Reshaping a nanobody against a polyketide cyclase

A methionine on a helix of the target, a polyketide cyclase from Eubacteriales, sits among aromatic side chains of the starting nanobody, while the binder's CDR3 loop reaches toward the target's strands. All structures and outcomes here are computed, not measured, with each effect inferred by comparing predicted interfaces.

Target: MESMQKEIAKAFLQGVVTDKVREVYDLYTLPDFKHHNGFFSGDRESLLQGMIQSNEMFPNKKLTIKLAVAESPYVTVFSHVQITEGKEAAVVHIYRFKGEKIAEMWDISQEVSKDSPNKNGVF

Starting binder: DVQLVESGGGLVQPGGSLRLSCAASGRTFILSVMGWFRQAPGKEREFIGAINLSNGRTYYALSEYGRFTISRDNSKNTLYLQMNSLRPEDTAVYYCAAFRFGVSAAGAFSAYWGQGTLVTVSS

Numbering runs sequentially along each chain, not by an antibody scheme. Substitutions are always in the binder, and each mutant is made from and compared with the working design, the best so far.

Problem 1. Can N52→W/S54→Y/V103→F be regarded as beneficial for engaging the target?

Solution. Yes, it is predicted to be beneficial. In CDR2, small residues that only grazed target K87 become rings that rest against it, with W52 also reaching target F58 and T84. In CDR3, V103 made little contact, whereas F103 lies against target I83, K87, E88, A89 and E111. Burying more surface probably helps, though the credit cannot be divided here. All three carry forward.

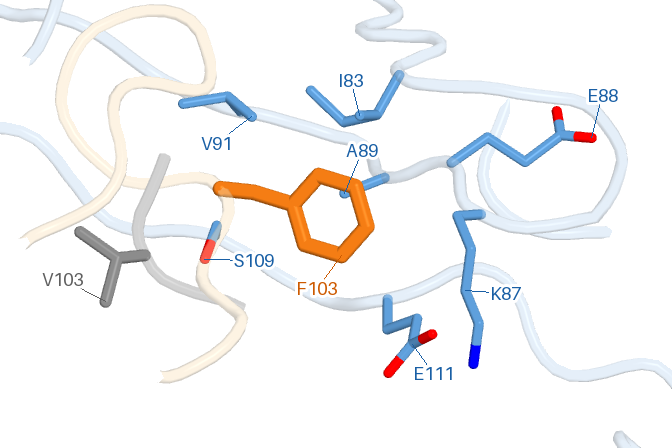
V103→F, with the old side chain gray, the new one orange, and target residues including I83, K87 and A89 blue. Here and below, any dashes link polar atoms that lie close in one sampled model; the discussion ignores those that don't recur across predictions.

Problem 2. Would the G107→M mutant bind better or worse than the working design?

Solution. Worse, by prediction. This CDR3 glycine's backbone hydrogen-bonded to target S54 and K61. Methionine keeps only the former bond and presses against target V17, K61, V81 and I83, suggesting a space too tight for it.

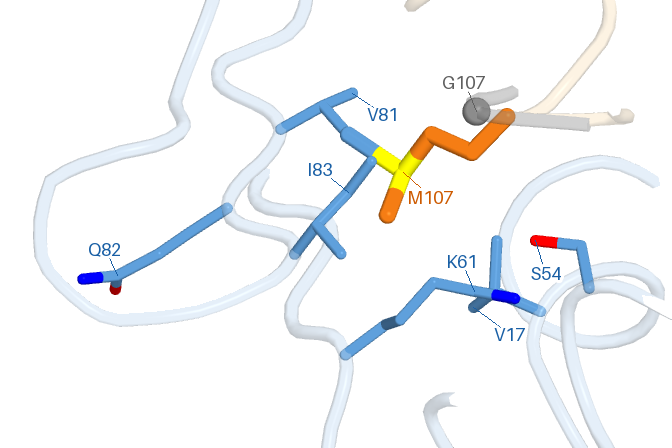
G107→M among target V17, S54, K61 and I83.

Problem 3. What does F103→N/G107→N/F109→M do to binding?

Solution. It weakens predicted binding. Binder N103 trades the ring's broad contacts for a hydrogen bond to target S109, and N107 loses the bond to target K61. Binder M109 gains a backbone bond to target G50. Polar amides may suit the surroundings of target I83 poorly, but these CDR3 changes are not separated.

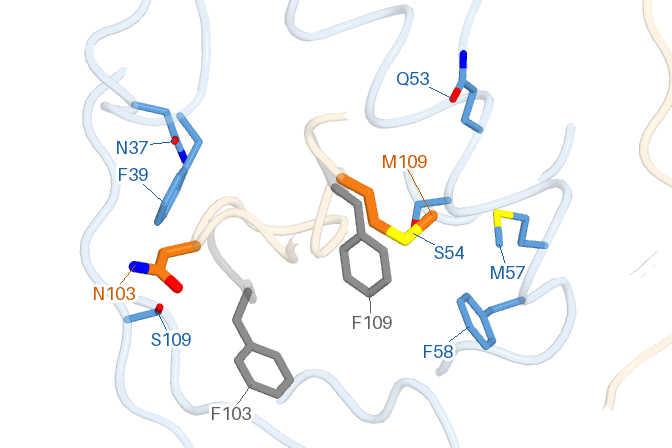
F103→N/F109→M with target S54, M57, F58 and S109.

Problem 4. Does the F101→L mutant outperform the working design at binding?

Solution. Yes, it is predicted to, and it carries forward. The CDR3 phenylalanine leaned on target I83 and K87, which leucine only brushes, while binder F47 gains a backbone hydrogen bond to target E56. The local contacts do not explain the gain.

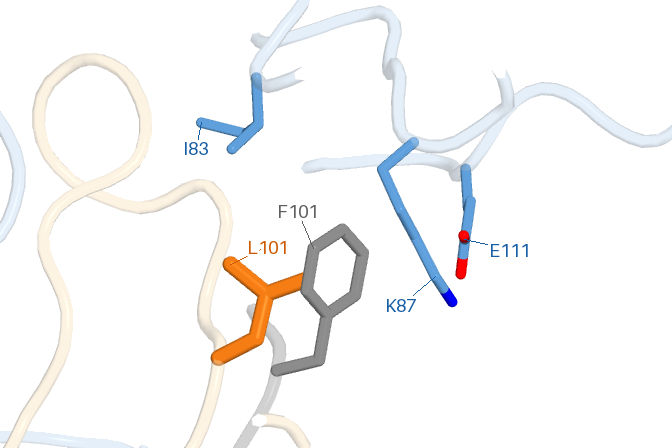
F101→L beside target I83, K87 and E111.

Problem 5. Is F103→V/A108→V beneficial for engaging the target?

Solution. No, it is predicted to be highly detrimental. Binder V103 keeps target I83 and A89 but loses K87, E88 and E111. Binder V108 adds contacts with target L47 and G50, while binder A106 loses its bond to target H93. Either the missing ring or crowding at the helix could be responsible.

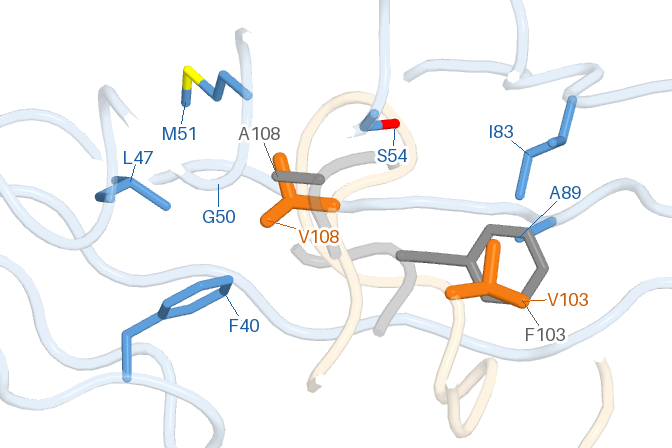
F103→V/A108→V with target L47, G50, I83 and A89.

Problem 6. Would the G107→A/F109→T mutant bind better or worse?

Solution. Better, in the model, and both substitutions are kept. Binder A107 retains the backbone bond to target S54 and touches target I83. Binder T109 gives up I83 but stays against target F58 and bonds backbone to backbone with target G50. A methyl may fit where methionine did not, and threonine may let the loop approach the helix, though neither is tested alone.

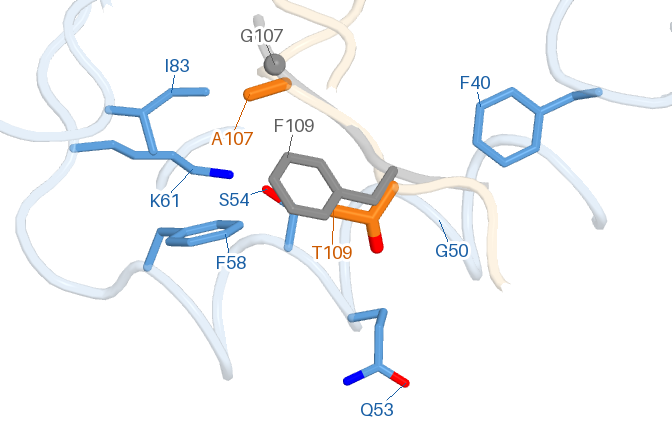
G107→A/F109→T near target G50, S54, F58 and I83.

Problem 7. What does F103→V alone do to binding?

Solution. It greatly weakens predicted binding. Valine still meets target I83, K87 and A89 but falls short of E88 and E111, and binder Y54 leaves target K87. This isolates the value of the ring, which apparently spans a stretch of strand that valine cannot cover.

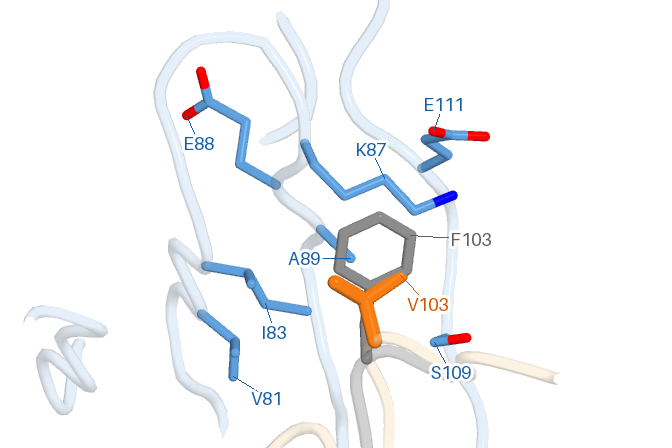
F103→V against target I83, K87, E88, A89 and E111.

Problem 8. Does the S104→A mutant outperform the working design?

Solution. No, they are predicted to perform alike, and serine stays. Alanine at this CDR3 position loses the hydrogen bond to target D107 but still touches it. That bond may do little more than repay the cost of taking its partners out of water.

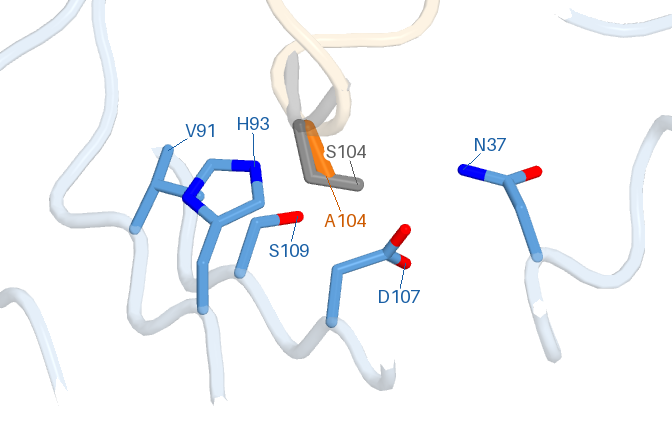
S104→A near target V91, H93 and D107.

Problem 9. Can G102→S be regarded as beneficial?

Solution. Yes, it benefits predicted binding and joins the working design. The CDR3 glycine hardly reached the target, whereas serine hydrogen-bonds to target N37 and rests on F39. These gains, perhaps with a stiffer loop, seem to outweigh contacts lost elsewhere with target K87 and F58.

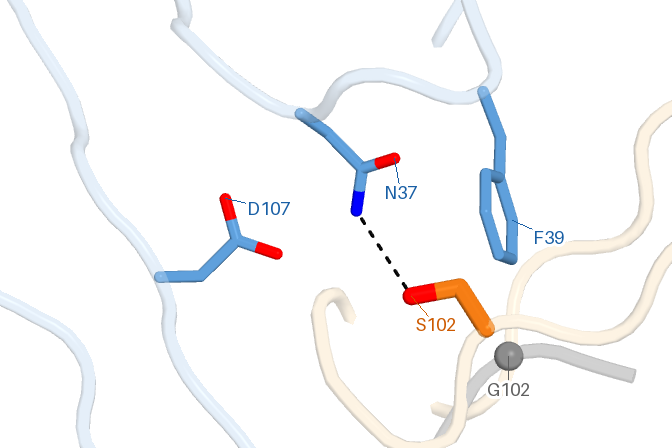
G102→S beside target N37, F39 and D107.

Problem 10. Would the R100→L/A106→M mutant bind better or worse?

Solution. Far worse, by prediction. In CDR3, L100 touches target F39 as arginine did. Binder A106 sat against target V16 and M51 with a backbone bond to K61, and methionine exchanges these for target V17, L63, V81 and H93. The visible change is at 106, but either substitution could be costly.

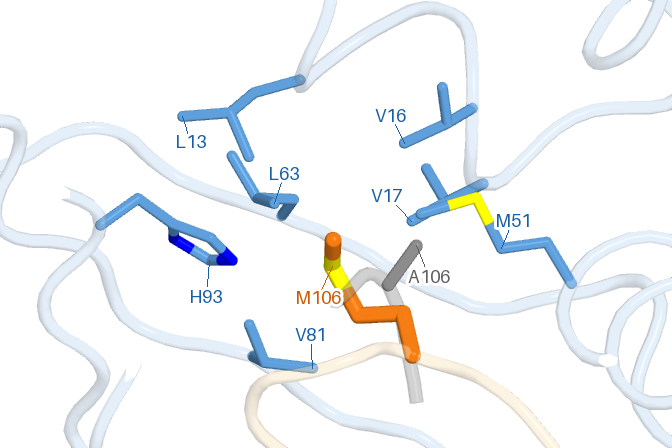
A106→M among target V16, V17, M51 and L63.

Problem 11. What does A106→M do by itself?

Solution. It sharply weakens modelled binding. The bond to target K61 disappears again, as do those from binder A105 to target H93 and binder Y59 to target M57. Methionine finds hydrophobic neighbours, but its bulk probably unseats the loop.

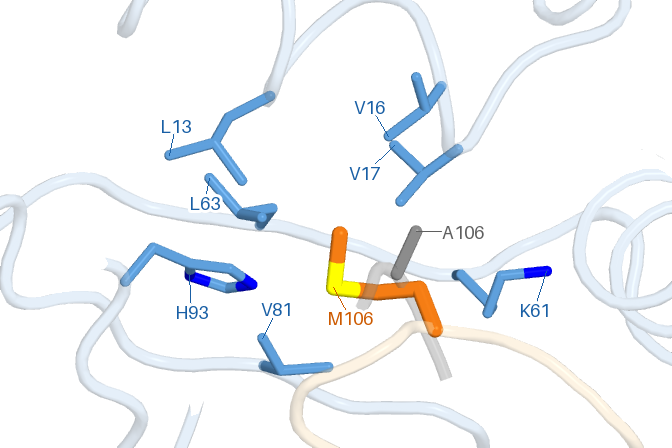
A106→M with target K61, L63, V81 and H93.

Problem 12. Does the A105→S mutant outperform the working design?

Solution. No, their predicted binding is about equal, and alanine stays. Serine preserves this CDR3 position's contact with target L47 and backbone bond to H93, adding hydrogen bonds to target N37 and D107. Burying a hydroxyl may cost as much as those bonds return.

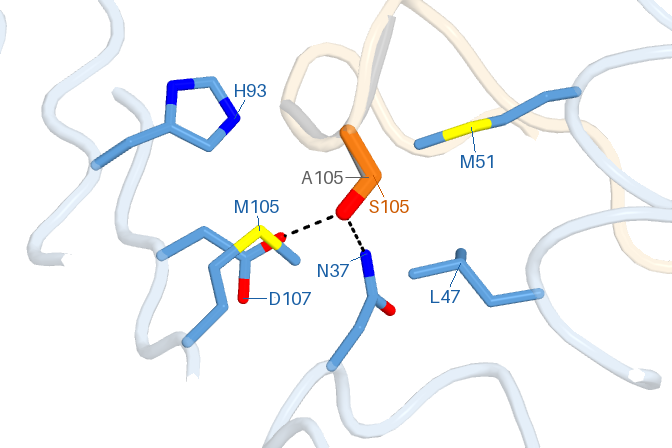
A105→S near target N37, L47 and D107.

Problem 13. Is R100→L/A105→S beneficial for engaging the target?

Solution. No, it is predicted to be detrimental. Serine makes the same bonds to target N37 and D107, and leucine takes arginine's place on target F39. Since A105→S alone was neutral, suspicion falls on losing the arginine.

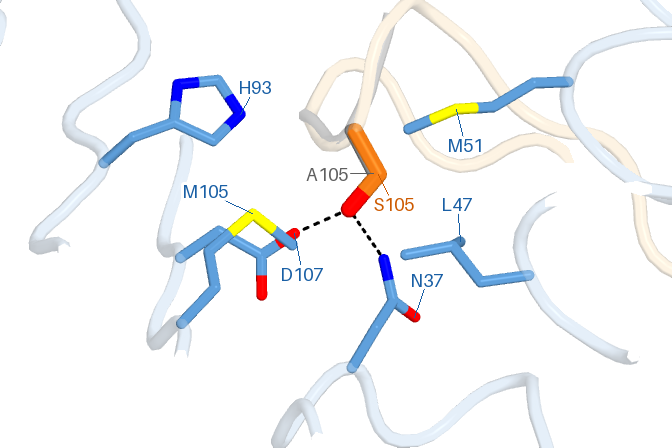
A105→S with target N37, H93 and D107.

Problem 14. Would the R100→L mutant bind better or worse?

Solution. Far worse, in the model. Both side chains lie against target F39, and the only contact lost is between binder A106 and target M51, which hardly explains so large a drop. Arginine's charge, or its flat guanidinium group near an aromatic ring, may matter.

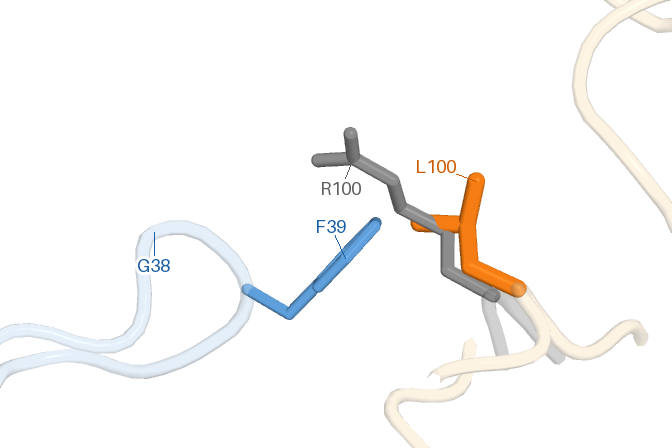
R100→L beside target G38 and F39.

Problem 15. What does R100→L/F103→V/S104→A do to binding?

Solution. It greatly weakens predicted binding. Leucine stays on target F39, valine loses target K87, E88 and E111, and alanine drops the bond to target D107. The first two substitutions were each very costly alone and probably account for the result.

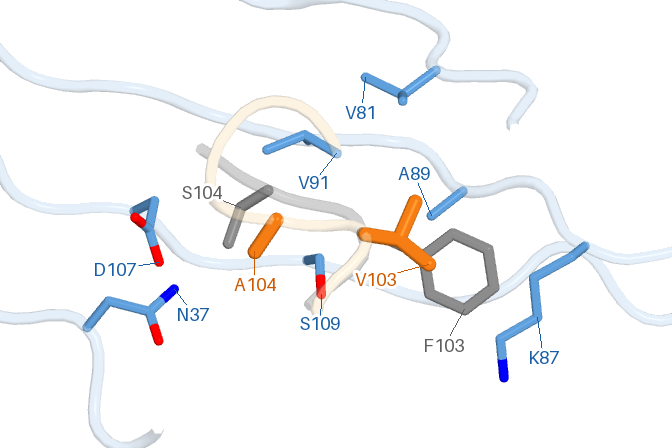
F103→V/S104→A with target V81, K87, A89 and D107.

Problem 16. Does the A108→V mutant outperform the working design?

Solution. No, it is predicted to underperform. The CDR3 alanine nestled among target F40, G50 and M51. Valine lies instead along target G50, Q53 and S54, and despite its new backbone bond to G50, binder Y59 loses its bond to target M57. The branched side chain seems too large for alanine's niche.

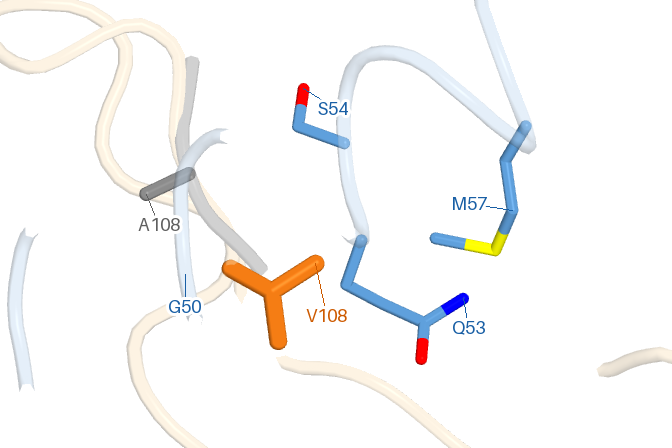
A108→V near target G50, Q53 and S54, with the old binder laid onto the new pose.

The best design overall is the mutant from Problem 9, which carries N52→W/S54→Y/F101→L/G102→S/V103→F/G107→A/F109→T. It is predicted to bind far better than the start, with a confidently modelled interface.

Final binder: DVQLVESGGGLVQPGGSLRLSCAASGRTFILSVMGWFRQAPGKEREFIGAIWLYNGRTYYALSEYGRFTISRDNSKNTLYLQMNSLRPEDTAVYYCAAFRLSFSAAAATSAYWGQGTLVTVSS

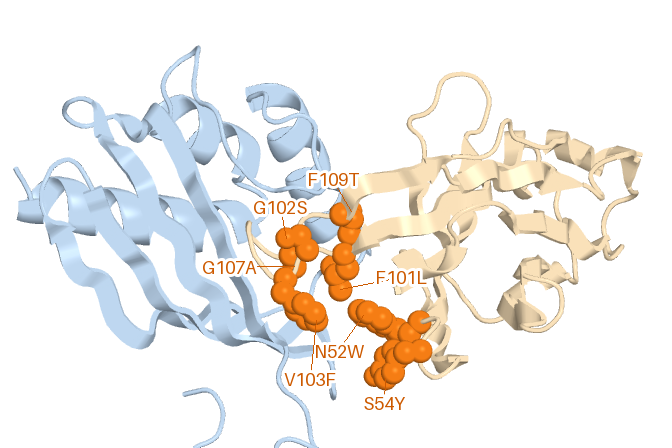
The final complex, with the target pale blue, the binder pale orange and side chains that differ from the start as orange spheres.

The predictions favor a CDR3 with an aromatic ring at 103, spanning target I83, K87, A89 and E111, and arginine at 100 beside target F39. They prefer leucine to phenylalanine at binder 101, and serine at 102 for target N37. Binder positions 105 to 108 do best with small side chains, in a stretch whose backbone bonds to target H93, K61 and S54. Binder T109 on the helix, and W52 and Y54 near target K87, are favored as parts of combined changes, while binder F37, F47 and F99 enclose target M57.

The predictions argue against methionine at binder 106 or 107, valine at 103 or 108, and leucine at 100. A hydroxyl at 104 or 105 is optional, since its hydrogen bonds leave predicted binding about the same.